# Mutating a nanobody against a HicA family toxin

The target is a type II toxin-antitoxin system HicA family toxin from Synergistota.

Target sequence: MSPTLPRLTGAEMIAFLKRCGFRRTRQRGSHVVMENDDGRVTVVPLHEGKTLGTGILKTILKSAGIAEDELRR

Starting nanobody binder, numbered sequentially along the chain: QVQLVESGGGSVQAGGSLRLSCVASGDDFVIFEAGWFRQAPGKEREGVAALDRSEAKTYYADSVKGRFTVSLDNAKNTVYLQMNSLKPEDTALYYCAAKVVDLDSDDFLELDVYWGQGTQVTVSA

The two are predicted to dock like this:
Amino acid sequence: MSPTLPRLTGAEMIAFLKRCGFRRTRQRGSHVVMENDDGRVTVVPLHEGKTLGTGILKTILKSAGIAEDELRR
Amino acid sequence: QVQLVESGGGSVQAGGSLRLSCVASGDDFVIFEAGWFRQAPGKEREGVAALDRSEAKTYYADSVKGRFTVSLDNAKNTVYLQMNSLKPEDTALYYCAAKVVDLDSDDFLELDVYWGQGTQVTVSA
């Protein structure tokens, strides 16, 4: 049984990724491309007021190389 | 949709070098994984070298470690394979493959896989 993941909007996820060393490098419509200096990349859907689904949130973190428990700090 | 076009194949003597290029073109995509595969006559296709941006790692078949280097130029959407110290056993049709995200999708991050047509590498003794 895994701990419950926090509910984040796309904007909150982008802010979190910035704290992890990612920067916004490109945006196409609602999709924001985030990259870090190690060459890692992830894409965040940015929709006004909407929280990210758990599946999308896990995919964003996996692509960024970030463990899920980092969100709980 | 994304198109992959390989170049840089050809004939070279054993001990020589070649650099393969794979240019990805299309509308609004991001490469997440890319790699090179090869197939010699009468053999199954095998993975040669790959890079995975989410792991920030490169991977190589044992037979090419130390001789081949895979890299990605993000600005040009171009994947390279530098092949040094070539051996006749490296003779094969080399394919580029990439896993990408289509930035026009509003759903989940789903990786679409694309393949090039292949470029021939022939290494003579």

All structures and outcomes here are computed predictions, plausible but untested by measurement.

## 1. Leu103 to Val

Is the Leu103 to Val variant expected to bind worse than the incumbent, our best design so far? Yes, it is predicted to. In CDR3, leucine rests against the target's Arg28, Val33 and Val43, while its backbone hydrogen-bonds to His31. With valine, no reliable binding arrangement emerges. The shorter, branched side chain may not reach this patch, and leucine stays.

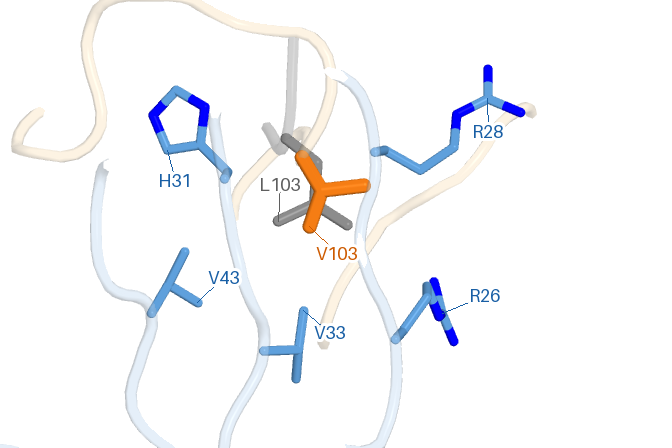
Leu103 to Val near the target's Arg28, His31, Val33 and Val43, with the old side chain gray, the new orange and target residues blue. Throughout, dashed lines are the polar contacts of just the one model drawn; some don't hold up in repeat predictions, and the text doesn't count them.

## 2. Phe108 to Val and Val113 to Asp

Judge this double CDR3 variant: does predicted binding drop? No, it climbs. Phe108 leaned on the target's Ile56, whereas valine makes no lasting contact, and position 113 makes none before or after. The binder's Ser54 gains a hydrogen bond to the backbone of the target's Ser63. Neither mutation can be credited alone, and both enter the new incumbent.

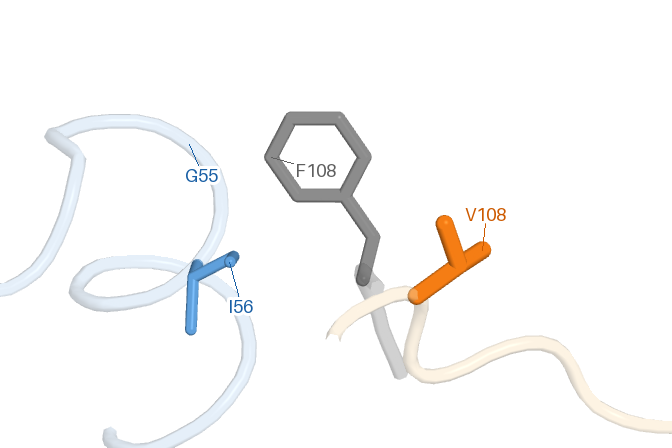
Phe108 to Val beside the target's Gly55 and Ile56.

## 3. Arg53 to Tyr and Leu109 to Trp

Would the binder be expected to bind better or worse after these two mutations? Far worse, the prediction says, with no dependable placement on the target. Arg53 in CDR2 forms a salt bridge with the target's Glu35, hydrogen-bonds to the Gly39 backbone and lies against Val41. Leu109 in CDR3 touches the target's Val43 and Thr59. Lost charge, added bulk or both could be responsible, and neither mutation is kept.

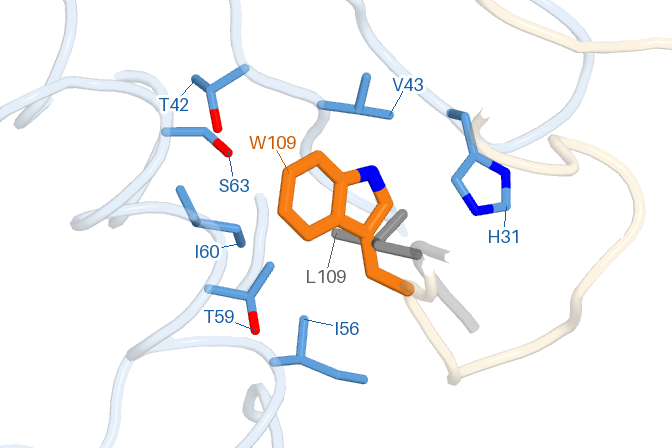
Leu109 to Trp near the target's Val43, Ile56, Thr59 and Ile60.

## 4. Phe32 to Leu

Rate Phe32 to Leu in CDR1: helps, hurts, or neutral? It hurts predicted binding. The ring covers the target's Val41, Thr42, Val43 and Ser63, while leucine only grazes Val41 and Ser63. The binder's Val30 and Val101 now meet the target's Val43, but its Ser54 loses the hydrogen bond to Ser63. Leucine seems to surrender surface without offering a polar bond in exchange, so the incumbent stands.

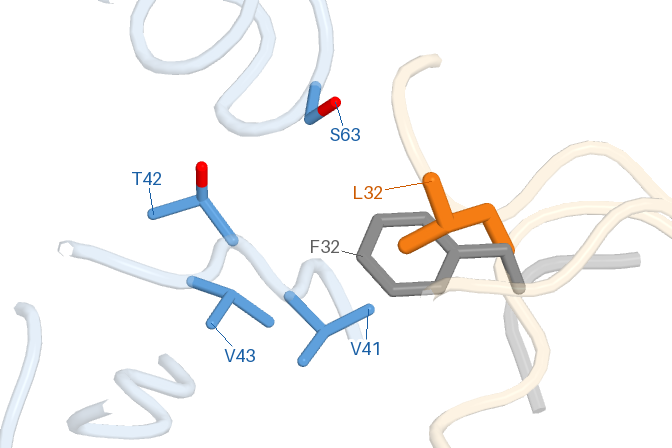
Phe32 to Leu against the target's Val41, Thr42, Val43 and Ser63.

## 5. Phe32 to Gln

Does Phe32 to Gln weaken the modelled interaction? No, the predicted interaction tightens greatly. Glutamine gives up much of the ring's coverage, but still touches the target's Ser63 and hydrogen-bonds to the backbone of Val41, in a strand. Its amide probably satisfies a backbone group that hydrocarbon could only cover.

Elsewhere, the binder's Asp107 hydrogen-bonds to the target's His31 and joins Leu109 against the target's Pro45, while the Ser54 bond to Ser63 and the Leu109 contact with Thr59 disappear. This variant becomes the incumbent.

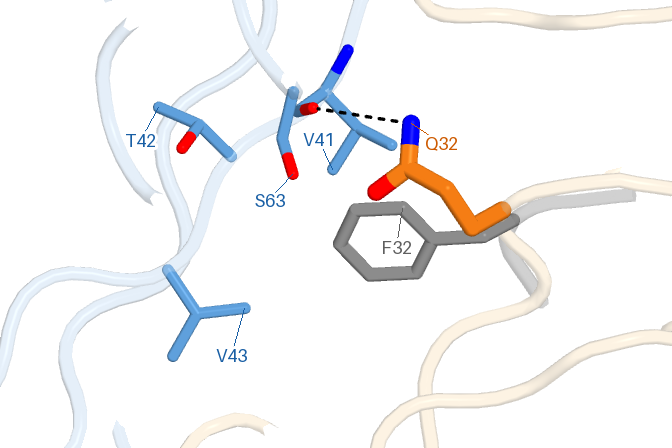
Phe32 to Gln against the target's Val41, Thr42, Val43 and Ser63.

## 6. Ser54 to Ile

Would the Ser54 to Ile variant be predicted to bind more weakly than the incumbent, or more strongly? Much more weakly, most likely, as the model cannot settle on a complex. This CDR2 serine sits against the target's Ser63, and its backbone hydrogen-bonds to Arg40. A larger, branched side chain may crowd the end of the target's helix. Serine stays.

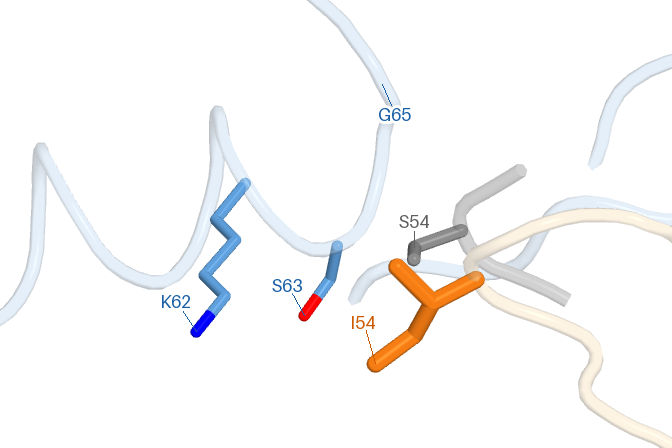
Ser54 to Ile near the target's Lys62, Ser63 and Gly65.

## 7. Phe29 to Asp

Is the Phe29 to Asp variant expected to bind worse? Yes, far worse in the prediction. This CDR1 position keeps its backbone hydrogen bond to the target's Arg26, yet the binder's distant Asp107 loses the target's His31, Pro45 and His47. Local contacts do not explain this; perhaps the ring supports the binder's own loops. Phenylalanine is retained.

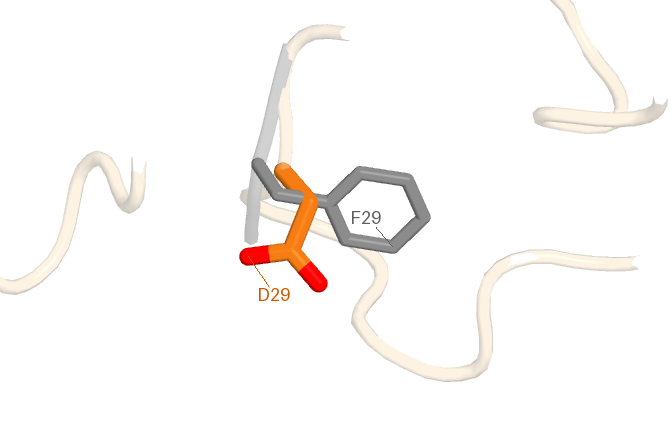
Phe29 to Asp, with no target residue close enough to draw.

## 8. Leu103 to Pro

Judge the Leu103 to Pro variant: does predicted binding drop? Yes, it drops steeply, and no credible complex forms. Proline lacks leucine's reach toward the target's Arg28, Val33 and Val43. It also constrains the backbone and has no amide hydrogen, which could disrupt the bond to the target's His31. As with valine, leucine's length and shape seem to be missed, and it stays.

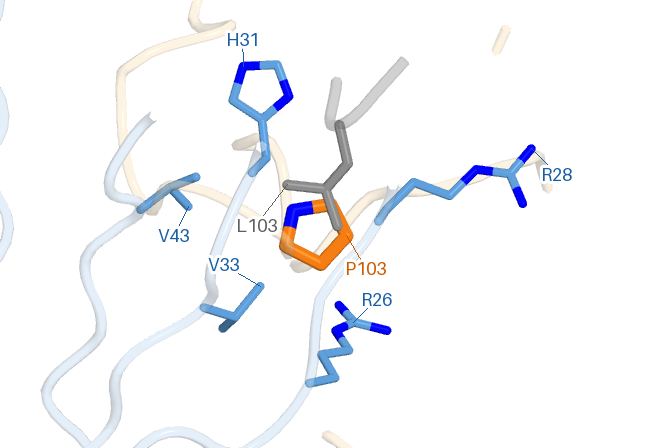
Leu103 to Pro, laid onto the earlier design's pose, near the target's Arg28, His31, Val33 and Val43.

## 9. Asp52 to Ile

Would the binder be expected to bind better or worse after Asp52 to Ile? Better, by prediction. Neither residue at this CDR2 position holds a steady contact with the target. The binder's Gln32 even lets go of the target's Ser63, and Asp107 of His31 and Pro45. The contacts do not explain the gain, though isoleucine might steady the loop. It joins the incumbent.

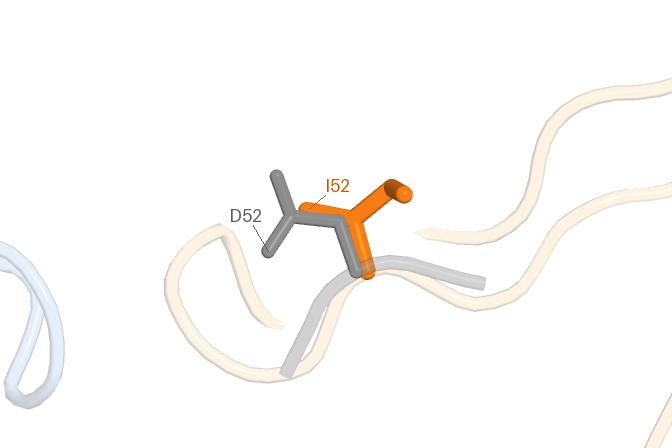
Asp52 to Ile, with no target residue near enough to show.

## 10. Gln32 to Glu

Rate Gln32 to Glu: helps, hurts, or neutral? It hurts predicted binding badly, leaving no trustworthy arrangement. Glutamate has nearly the same shape, but is charged and normally cannot donate a hydrogen bond. That suggests glutamine serves as a donor to the backbone carbonyl of the target's Val41. Glutamine remains.

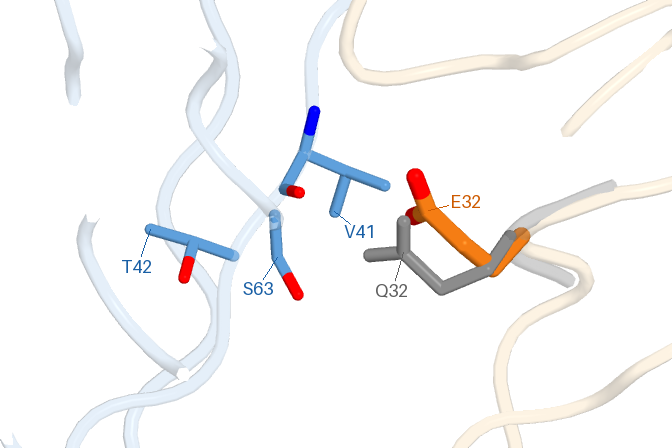
Gln32 to Glu, laid onto the earlier design's pose, near the target's Val41, Thr42 and Ser63.

## 11. Leu109 to Thr

Does Leu109 to Thr weaken the modelled interaction? No, the predicted interaction is essentially unaffected. Leucine now spans the target's Val43 and the helix residues Ile56, Thr59 and Ile60. Threonine keeps Ile56 and Thr59, while the binder's Val108 takes up contact with Val43, perhaps compensating. With nothing gained, the incumbent keeps leucine.

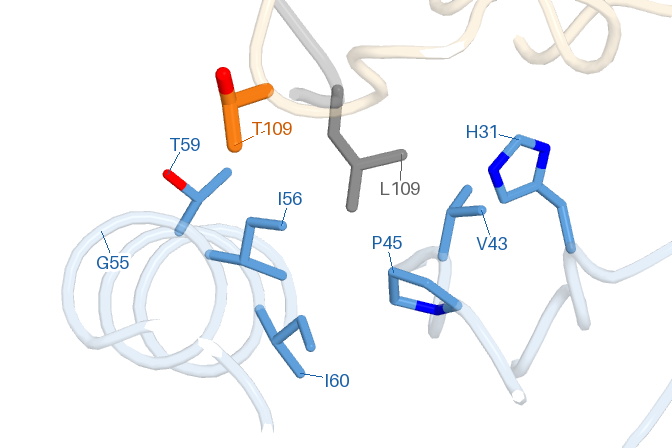
Leu109 to Thr near the target's Val43, Ile56, Thr59 and Ile60.

## 12. Val30 to Leu and Arg53 to Leu

Would this variant be predicted to bind more weakly than the incumbent, or more strongly? Far more weakly, most likely, since the model finds no convincing fit. Val30 in CDR1 nestles against the target's Val33 and Val41, where leucine may be too long. Leucine at 53 cannot reproduce arginine's bonds to the target's Glu35 and Gly39. Either mutation could be responsible, and both are dropped.

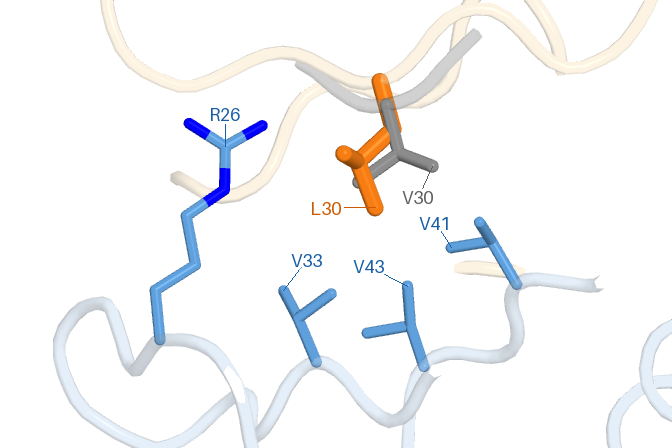
Val30 to Leu near the target's Val33, Val41 and Val43.

## 13. Ser54 to Ile

With Ile52 now in place, is the Ser54 to Ile variant expected to bind worse? Yes, again far worse by prediction, and again without a well-defined complex. Serine still contacts the target's Arg40 and Ser63, and the nearby mutation apparently makes no room for isoleucine. The incumbent is unchanged.

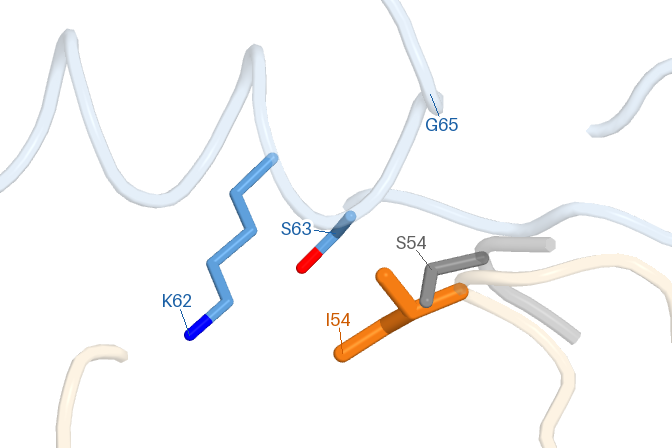
Ser54 to Ile beside the target's Lys62, Ser63 and Gly65.

## 14. Ala56 to Glu

Judge the Ala56 to Glu variant: does predicted binding drop? Yes, it falls sharply. This CDR2 alanine lies against the target's Asp38 and Arg40. Glutamate gains a salt bridge with Arg40 but brings its negative charge close to Asp38. The binder's Ser54 and Glu55 lose their backbone hydrogen bonds to Arg40, and framework Asn74 loses its bond to the target's Glu35. The new bridge seems a poor trade, so alanine stays.

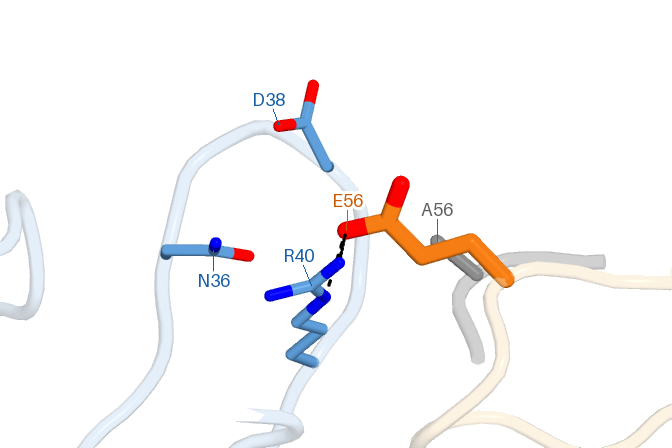
Ala56 to Glu near the target's Asn36, Asp38 and Arg40.

## 15. Ser105 to Asn

Would the binder be expected to bind better or worse after Ser105 to Asn? Neither; predicted binding is similar. Both small polar residues only brush the target's His31, so this CDR3 position probably contributes little directly. The incumbent keeps serine.

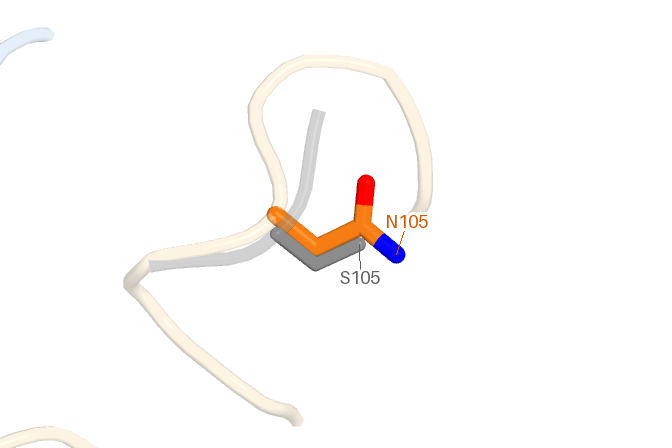
Ser105 to Asn, with no target residue within drawing range.

## 16. Leu109 to Val

Rate Leu109 to Val: helps, hurts, or neutral? Neutral, the model suggests. Valine retains the target's Val43, Ile56 and Thr59 and trades Ile60 for Pro45. Among other shifts, the binder's Asp107 hydrogen-bonds to the target's His47. As with threonine, this patch appears to accept a smaller side chain without rewarding it. Leucine remains.

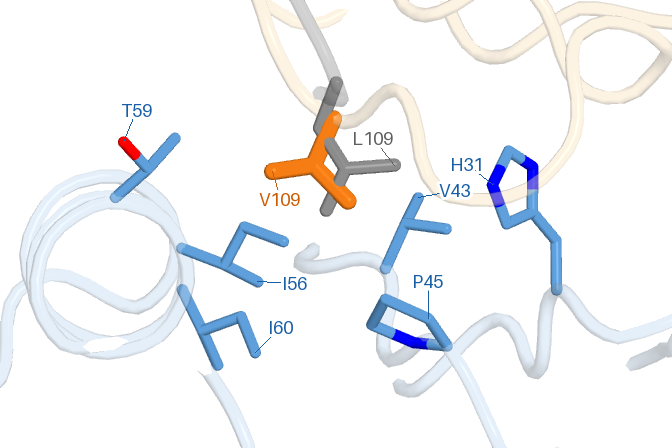
Leu109 to Val near the target's Val43, Pro45, Ile56, Thr59 and Ile60.

## 17. Gln32 to Arg and Ser54 to Trp

Do these mutations weaken the modelled interaction? Yes, the predicted interaction weakens greatly. Arginine hydrogen-bonds to the target's Ser63 in place of glutamine's bond to Val41. Tryptophan keeps the backbone bond to the target's Arg40 and lies against Lys62 and Ser63, while the binder's Leu109 loses Val43. The lost Val41 bond and the bulk at 54 are both suspects, and neither mutation is kept.

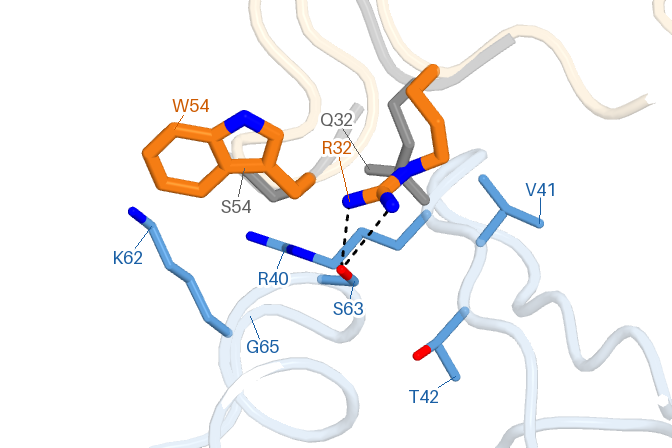
Gln32 to Arg and Ser54 to Trp near the target's Arg40, Val41, Lys62 and Ser63.

## 18. Asp28 to Lys and Val108 to Trp

Would this variant be predicted to bind more weakly than the incumbent, or more strongly? More weakly, the model suggests. Lysine in CDR1 still touches the target's Arg28 but forfeits the salt bridge, which the binder's Asp27 takes over. Valine only skimmed the target's Ile56; tryptophan hydrogen-bonds to His31 and also covers Pro45, Ile56 and Thr59, while the binder's Leu109 loses Val43. Charge reversal or crowding may outweigh the added surface, and the incumbent stands.

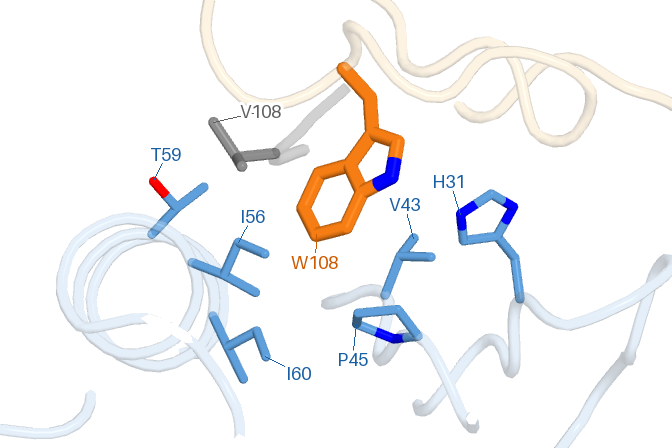
Val108 to Trp, with the old binder laid onto the new pose, near the target's His31, Pro45, Ile56 and Thr59.

## 19. Gln32 to Thr and Leu109 to Met

Is this variant predicted to bind worse? Yes, it is expected to. Threonine, probably too short for glutamine's hydrogen bond, scarcely reaches the target's Val41. Methionine keeps the target's Ile56 and Thr59 but loses Val43 and Ile60. The binder's Asp28 gains a salt bridge with the target's Arg26. Earlier variants make position 32 the likelier cause, though this pair cannot establish that. Both mutations are dropped.

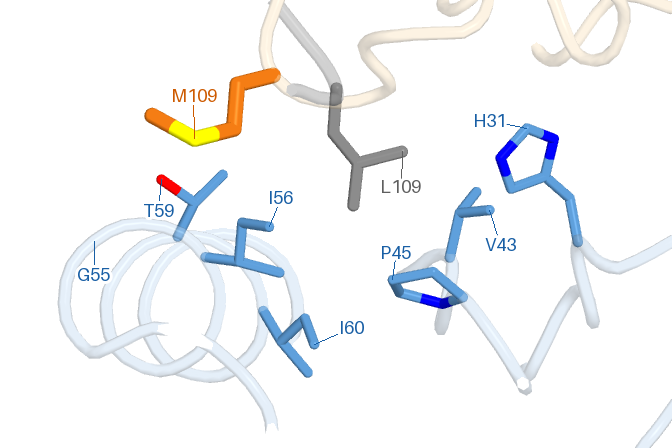
Leu109 to Met near the target's Val43, Ile56, Thr59 and Ile60.

## What the target wants from a binder

The best design carries Phe32 to Gln, Asp52 to Ile, Phe108 to Val and Val113 to Asp, and is predicted to bind far better than the start.

Final sequence: QVQLVESGGGSVQAGGSLRLSCVASGDDFVIQEAGWFRQAPGKEREGVAALIRSEAKTYYADSVKGRFTVSLDNAKNTVYLQMNSLKPEDTALYYCAAKVVDLDSDDVLELDDYWGQGTQVTVSA

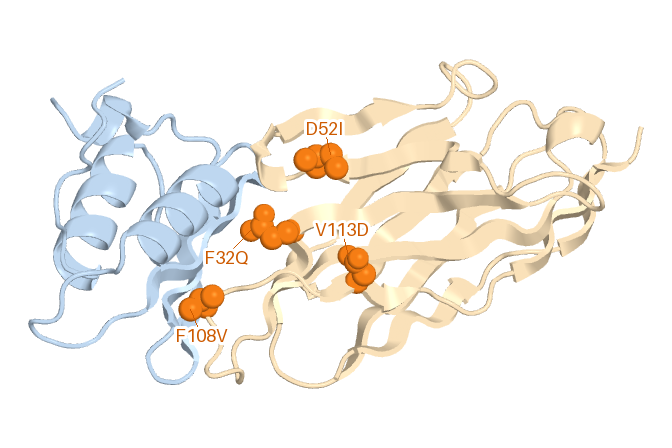
The final complex, with the target pale blue, the binder pale orange and side chains differing from the start as orange spheres.

The predictions favor a binder that combines hydrogen bonds along the target's strands with well-fitted hydrophobic contacts. Position 32 prefers glutamine, a neutral donor long enough to reach the target's Val41 backbone. Position 103 prefers leucine against the target's Arg28, Val33 and Val43. Small residues at 54 and 56 suit the stretch of CDR2 that hydrogen-bonds to the target's Arg40.

The favored design also keeps Arg53 opposite the target's Glu35, Asp28 and Asp104 beside its Arg28, and Val30 on its Val33 and Val41, although no variant tests these individually. Position 109 accepts leucine, valine or threonine against the target's helix. Phe29 and Ile52 are favored even without steady side-chain contacts.

The predictions argue against an acid at 29, 32 or 56, leucine at 32, isoleucine at 54, and valine or proline at 103. Nor do they reward extra contact for its own sake: a new salt bridge or a larger ring can accompany weaker predicted binding when existing contacts are lost.